The target was a YcbK family protein from Rhodobacterales, or possibly one domain of it: MISRRGFIGKVAAAAACSALSAIPALGADLDIPDPVRDNSRLDRLVPLIEPRLDLYNPHTRERKQVLFFGATGYNRAGIREINYLLRDWRQDEVVQMDVRLYWGLAAIRTAAMRDGLSGEIQVNSGFRSKATNDYLRSEGYGAAVNSFHLKGRAIDFVVKGGDVANVARYAQWLEIGGTGHYRGRFVHIDSGKPRVWFG

The starting binder was a nanobody, numbered sequentially along its chain: QVKLEESGGGLVQAGGSLRLSCAASGRTSSILDMGWFRQTPGKERELVAAIIRRTGGAHYADSVKGRFTISRDNAKSTVYLQMNSLKPEDTAVYYCAALLVGEYDWYWGPGTQVTVSS

Predicted starting complex, target first:
């Protein structure tokens, strides 16, 4: 549920860590889609959402706070930072993720901060190569053969201090795409057709 | 649940070698991956190497590629880190870590000190 008292303030660019200048230019020349695509609730909220993510990857222990959109459109350096954090760390493979997911997470962060949470989002899985996906399947992880993670179109996450069920309901309400509620553990979002399941 | 016991740390001269061992006990069938992290004072723990339990595939940090090798003993639920061509910059506390199926954070051992003198 989104608060009617939303406030989207202009955020001064956070000092970007210069270490990310070494990230491959994999996403630098990609055609990043227009943020308003299909008149979903997420699309209507885009002008009101601070385009900032505060991400933690518990597998690599990397943390980034990144602005990904500004007055002139997408911040390509910021997009590259997020893509790198969401990489397949087992295979060290980076892809351009679907930026619809970044807007979805930014909306979720905004709602979390209005609820008094820090807005930090722990990312459990972003891009998964075929090798990594097959491995997780063999271990009984429940990953699909044609997972959206293989396409850079899915993220599994937890909001720090947040209730997984509430976050899943909000992600579903936003109409980001598919929403998986893994009870007590994490939320899955993807940029596929709207659908919901319990894991 | 799972207990991790590291060994093999110590003092070594630059250019030398050490072999770290980590024995896992308890619910070891729950282990998805094992790895080694290291930490210097004032910094976050960083991934050094990880090994995929079932396949033996390995991942390395760029700073250690070509010098360190992670391996396993399937029969003993033990992983090893062979550290060659050691540099003073490798000085750290080295932690064995296990990632359990269904978990998203690492389960840690107590750590072992590695000190590389010039």
């Amino acid at each position: 549920m989104i608060s009617r008292r939303g406030f989207i303030g202009k955020v001064a660019a956070a000092a970007a860590c210069s270490a990310l200048s070494a990230i491959p230019a994999l996403g630098a020349d990609l055609d990043i889609p227009d943020p308003v695509r299909d008149n979903s609730r997420l699309d209507r909220l885009v002008p009101l959402i601070e385009p900032r993510l505060d991400l933690y990857n518990p597998h690599t222990r990397e943390r980034k706070q990144v602005l990904f959109f500004g007055a002139t459109g997408y911040n390509r350096a910021g997009i590259r930072e997020i893509n790198y954090l969401l990489r397949d760390w087992r295979q060290d493979e980076v892809v351009q993720m679907d930026v619809r997911l970044y807007w979805g997470l930014a909306a979720i962060r905004t709602a979390a901060m209005r609820d008094g949470l820090s807005g930090e989002i722990q990312v459990n899985s972003g891009f998964r190569s075929k090798a990594t996906n097959d491995y997780l399947r063999s271990e009984g992880y429940g990953a699909a053969v044609n997972s959206f993670h293989l396409k850079g179109r899915a993220i599994d996450f937890v909001v720090k201090g947040g209730d997984v069920a509430n976050v899943a309901r909000y992600a579903q309400w936003l109409e980001i795409g598919g929403t998986g509620h893994y009870r007590g553990r994490f939320v899955h979002i993807d940029s596929g057709k709207p659908r919901v399941w319990f894991g | 649940q799972v207990k991790l016991e590291e060994s093999g740390g110590g003092l070594v001269q630059a250019g030398g070698s050490l072999r770290l061992s980590c024995a896992a006990s308890g619910r070891t069938s729950s282990i998805l991956d094992m790895g080694w992290f290291r930490q210097t004072p004032g910094k976050e723990r960083e991934l050094v190497a990880a090994i995929i339990r079932r396949t033996g595939g390995a991942h390395y940090a760029d700073s250690v590629k070509g010098r360190f090798t992670i391996s396993r003993d399937n029969a003993k639920s033990t992983v090893y880190l062979q550290m060659n061509s050691l540099k003073p910059e490798d000085t750290a506390v080295y932690y064995c870590a296990a990632l359990l199926v269904g978990e998203y954070d690492w389960y840690w051992g107590p750590g072992t000190q590695v000190t590389v003198s010039s």

Nothing was measured in a laboratory, and every structure and outcome described here was computed.

The first variant combined Leu32→Gln in CDR1 with Tyr104→Ser in CDR3, and was predicted to bind worse than the starting design. Leu32 had lain against the target's helical residues Tyr135, Leu136 and Glu139. Glutamine kept the packing and backbone hydrogen bond with Tyr135 but lost the other neighbours. Ser104 gave up the tyrosine's contact with target Asn124 and formed a backbone hydrogen bond with target His59. Reduced packing at either site could have explained the decline.

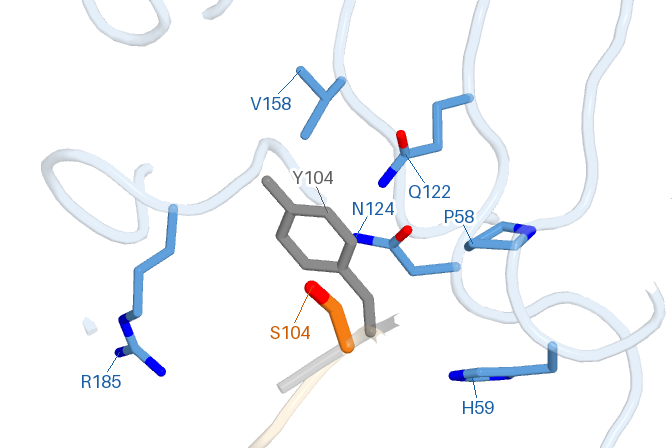
Tyr104→Ser near target His59, Gln122 and Asn124, with the old side chain in gray, the new one in orange and target residues in blue. Only one of the repeated predictions is pictured each time, with dashes for its possible hydrogen bonds; the text follows the consensus of the predictions, so the two can differ.

For the variant with Asp33→Lys and Tyr104→Asp, the predicted strength of binding shrank sharply. Asp33, in CDR1, had made a salt bridge with target Arg90 and a hydrogen bond with target Tyr135. Lysine would have brought a positive charge up to that arginine, while aspartate removed the ring beside target Asn124. The binder could no longer be placed reliably, so repulsion remained a plausible but unconfirmed cause.

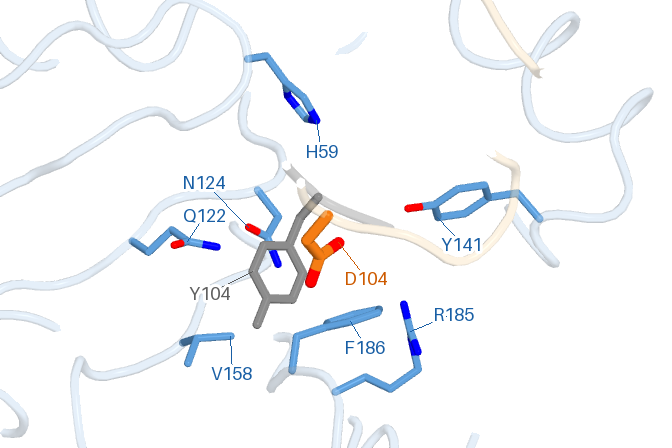
Tyr104→Asp, overlaid on the earlier design's pose, near target His59, Asn124 and Phe186.

With Asp33→Asn and Tyr104→Leu, the binder's modelled hold on the target was far weaker, and no dependable arrangement emerged. Asparagine resembles aspartate in size and can still form hydrogen bonds, but it cannot make a salt bridge with target Arg90. This suggested that the charge mattered, although the leucine could also have contributed.

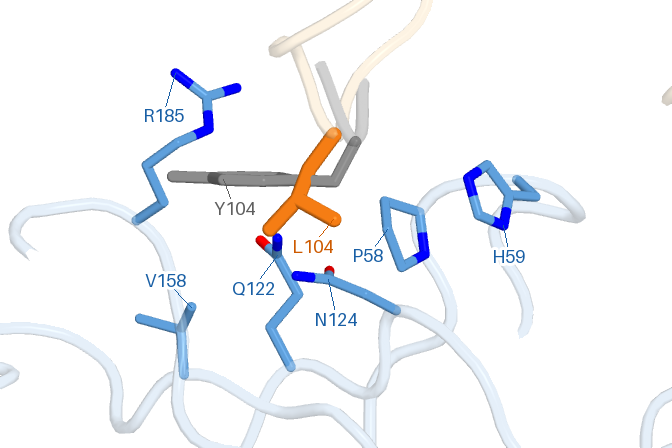
Tyr104→Leu, overlaid on the earlier design's pose, near target His59, Gln122 and Asn124.

After Asp33→Tyr alone, the binder showed a large loss in predicted affinity relative to the working design, still the starting sequence. Its position on the target was again uncertain, and this time position 33 alone was responsible. A bulky neutral ring was presumably a poor substitute for a compact carboxylate that engaged both target Arg90 and Tyr135.

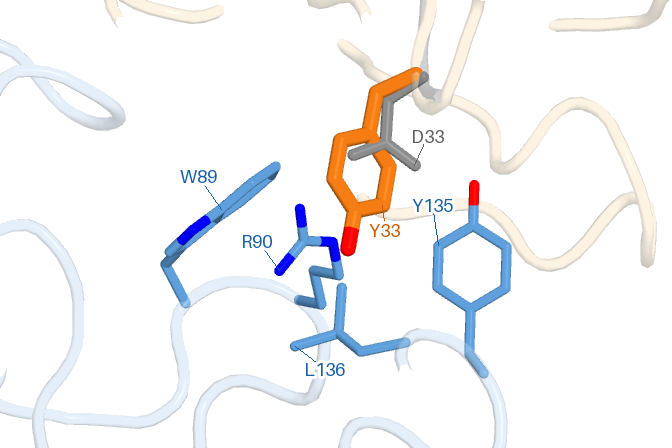
Asp33→Tyr, overlaid on the earlier design's pose, near target Trp89, Arg90 and Tyr135.

In the presence of Asp105→Glu in CDR3, modelled binding appeared enhanced. The aspartate had only grazed target Tyr56, Pro58 and Arg61, and the longer glutamate was similarly peripheral, with Gln122 replacing Arg61 as a neighbour. Elsewhere, binder Arg54 gained a hydrogen bond to target Ser138, Lys65 a salt bridge with target Asp92, and Val101 a contact with target Tyr141. Binder Leu32 stopped packing against target Leu136, as did Arg54 against target Glu139. The benefit may therefore have come from a small resettling of the whole interface. This variant became the working design.

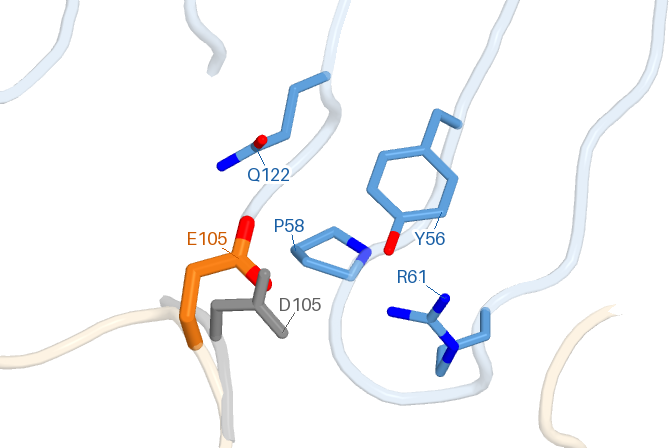
Asp105→Glu near target Tyr56, Pro58, Arg61 and Gln122.

Relative to that design, Glu105→Met was predicted to bind worse. Methionine rested against target Pro58 but lost the light contacts with Tyr56 and Gln122. Since glutamate had outperformed both a shorter acid and a long nonpolar side chain, the site seemed to favor reach and a polar tip together. Glu105 stayed.

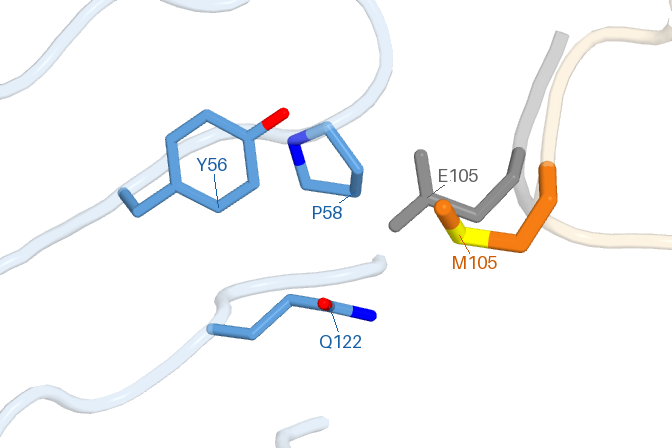
Glu105→Met near target Tyr56, Pro58 and Gln122.

For the variant pairing Leu32→Ala with Tyr104→Phe, computed binding strength fell steeply. In the working design, Leu32 lay against target Tyr135, Glu139 and Tyr141, and Tyr104 against target Asn124 and Phe186. Alanine removed most of the leucine's nonpolar surface, whereas phenylalanine removed only a hydroxyl. That made position 32 the likelier cause, but the mutations were not separated and the modelled complex was too uncertain to inspect.

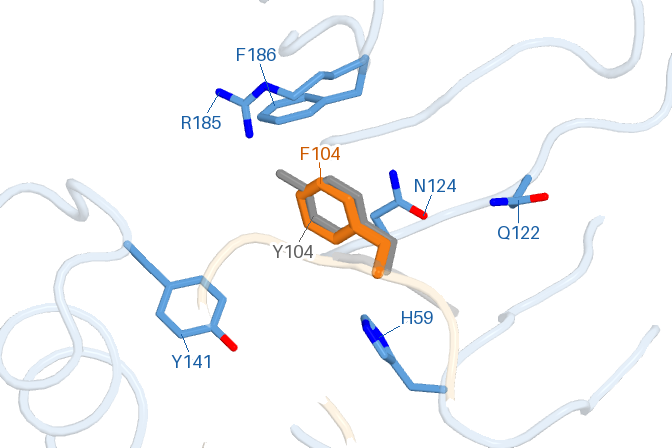
Tyr104→Phe near target Asn124, Arg185 and Phe186.

With Arg54→Gly in CDR2 and Tyr104→Asn, the binder's predicted hold was stronger. Glycine surrendered the arginine's packing against target Tyr135 and its hydrogen bond to Ser138. Asn104 still met target Asn124 but no longer reached Phe186. Binder Leu32 regained target Leu136, while Gly102 lost a backbone hydrogen bond to target Tyr141. These changes, mostly losses, did not explain the improvement, though they showed that neither large side chain was indispensable. Both mutations entered the working design.

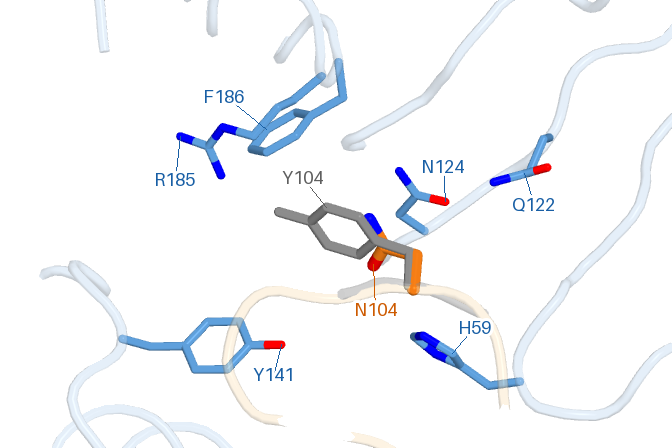
Tyr104→Asn near target Gln122, Asn124 and Phe186.

After Leu99→Asn in CDR3, the binder showed a loss in predicted affinity. Leucine had packed against target His59, whereas asparagine only brushed His59 and Arg90. New contacts from binder Val101 to target Glu139 and from binder Asn104 to target His59 did not compensate. The histidine ring probably suited a nonpolar partner better than a small amide, and Leu99 was retained.

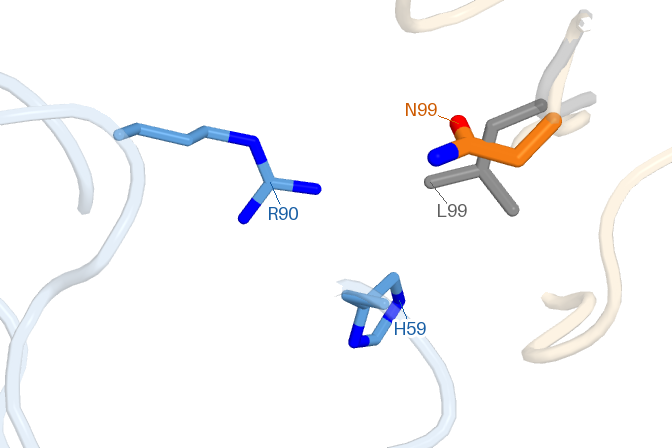
Leu99→Asn near target His59 and Arg90.

In the presence of Asp33→Arg, modelled binding appeared greatly diminished, with no trustworthy placement of the binder. The mutation replaced the salt-bridge partner of target Arg90 with another arginine and removed the carboxylate that bonded to target Tyr135. Repulsion may have added to the damage, but variants with neutral replacements had also fared very poorly. The common thread was loss of the aspartate's negative charge.

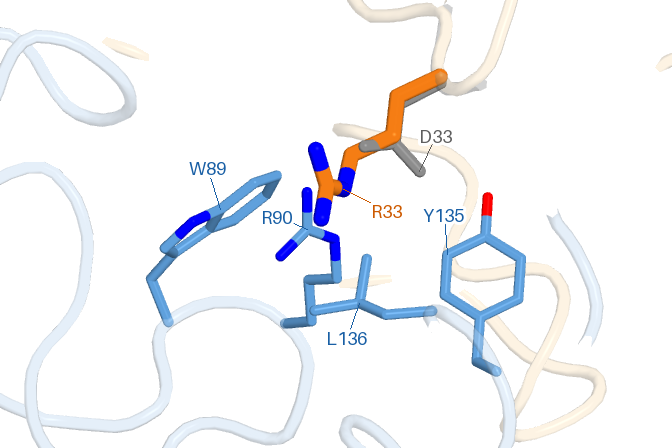
Asp33→Arg, overlaid on the earlier design's pose, near target Arg90, Tyr135 and Leu136.

Relative to the working design, Gly57→Asn in CDR2 together with Asn104→Tyr was predicted to bind worse. Gly57 had made no lasting contact, and asparagine came only to the edge of target Gln91. The restored tyrosine kept the contact with target Asn124 and added a hydrogen bond to the backbone of Arg185. However, binder Leu32 lost its packing with target Leu136, and Leu47 with target Trp89. Those losses may have outweighed the new bond, though neither mutation could be singled out.

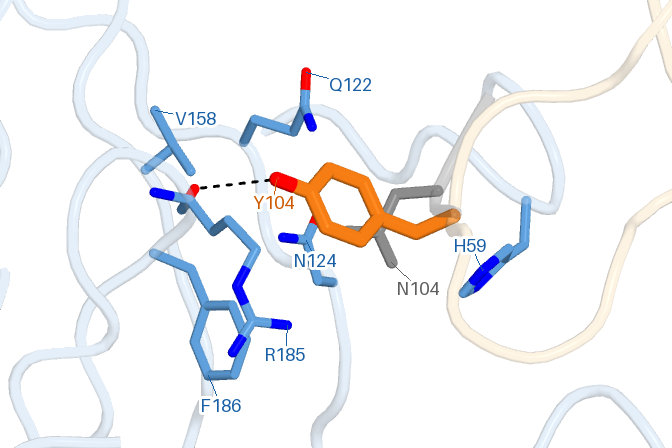
Asn104→Tyr near target Asn124, Arg185 and Phe186.

For Gly57→Asn combined with Leu99→Asn, the expected strength of binding shrank. Asn57 again just skirted target Gln91, and Asn99 again traded packing against target His59 for glancing contacts with His59 and Arg90. Binder Val101 and Asn104 gained the same contacts as with Leu99→Asn alone. The binder's own His59 met target Asp92, and Leu32 lost target Leu136. Since Leu99→Asn had been unfavorable by itself, this showed only that Asn57 did not rescue it.

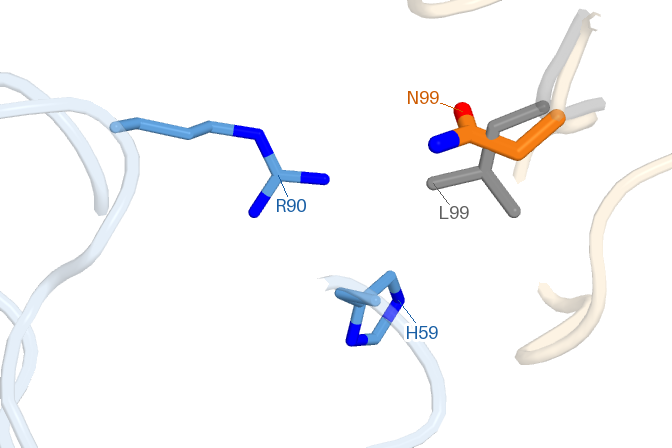
Leu99→Asn near target His59 and Arg90.

With Ile52→Met and His59→Gln, both in the binder's CDR2, the computed hold on the target was stronger. Methionine lay against target Arg90 and Tyr135, as isoleucine had. The histidine had packed against target Trp89 and hydrogen-bonded to its backbone, whereas glutamine sat loosely near Trp89, Arg90 and Asp92. Binder Leu47 and Ala50 also lost Trp89, and Leu32 lost target Leu136. The flexible methionine may have fitted better, but the contacts did not account for the gain. The pair was carried forward together.

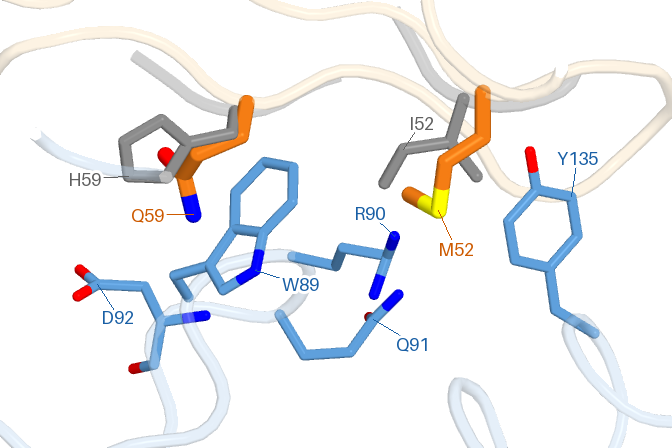
Binder Ile52→Met and His59→Gln near target Trp89, Arg90, Asp92 and Tyr135.

After Met52→Phe and, in CDR3, Gly102→Leu, predicted affinity was about level with the working design. Phenylalanine kept target Arg90 and Tyr135 and also reached Trp89. Where glycine had hovered near target Tyr141 and Arg185, leucine packed against Tyr141 and made a backbone hydrogen bond with it. Binder Ala50 and Arg53 gained packing with target Trp89 and Tyr135, respectively. The added contact brought no net benefit, and neither mutation was kept.

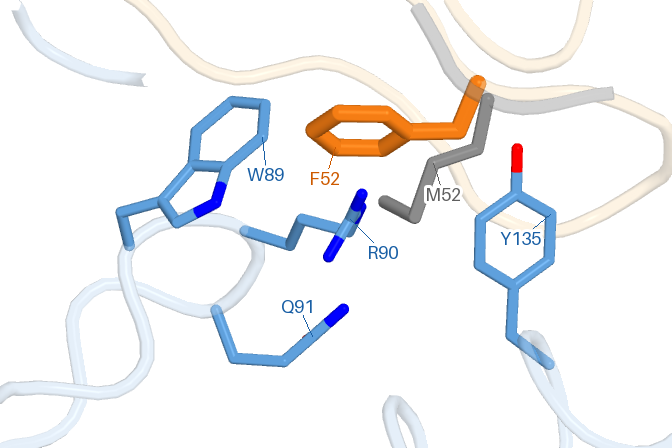
Met52→Phe near target Trp89, Arg90 and Tyr135.

In the presence of Met52→Tyr and Trp106→Leu, modelled binding appeared severely diminished, and the binder found no reliable position. Trp106, in CDR3, had packed against target His59 and Trp89 and hydrogen-bonded to the His59 backbone. Leucine offers neither the broad ring nor a side-chain donor. Because a ring had been tolerated at position 52, losing the tryptophan was the likelier cause, although the tyrosine's hydroxyl might also have fitted poorly beside target Arg90 and Tyr135.

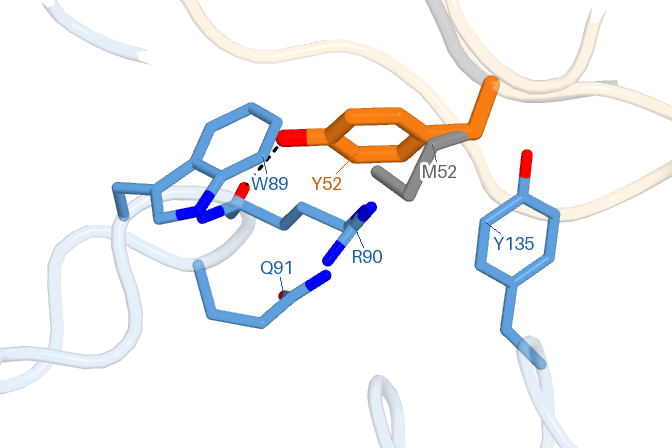
Met52→Tyr near target Trp89, Arg90 and Tyr135.

The best design overall carried Ile52→Met, Arg54→Gly, His59→Gln, Tyr104→Asn and Asp105→Glu. It was predicted to bind far better than the starting nanobody, through a confidently modelled interface: QVKLEESGGGLVQAGGSLRLSCAASGRTSSILDMGWFRQTPGKERELVAAIMRGTGGAQYADSVKGRFTISRDNAKSTVYLQMNSLKPEDTAVYYCAALLVGENEWYWGPGTQVTVSS

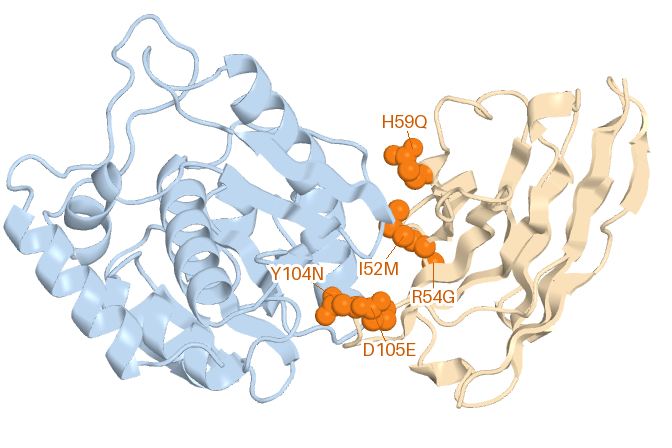
The final complex, with the target in pale blue, the binder in pale orange and side chains that differ from the start as orange spheres.

Above all, the predictions favored aspartate at binder position 33, pairing with target Arg90 and Tyr135. They also favored nonpolar Leu99 against target His59, and Glu105, which in the final model hydrogen-bonded to target Gln122. Paired mutations gave less direct support for Leu32 on the target helix and Trp106 against target His59 and Trp89. Met52 beside target Arg90 and Tyr135, and Asn104 beside target Asn124, belonged to favorable pairs with Gln59 and Gly54, respectively. Binder Phe37, Glu44, Arg45 and Trp108 surrounded target Arg61, and binder Arg53 paired with target Glu139, but none of these was varied, nor was binder Asp62, which remained close to the like-charged target Asp92. The predictions argued against neutral or positive residues at position 33, asparagine at 99, methionine at 105 and, more tentatively, shrinking Leu32 or Trp106. Extra contacts alone were a poor guide to predicted affinity.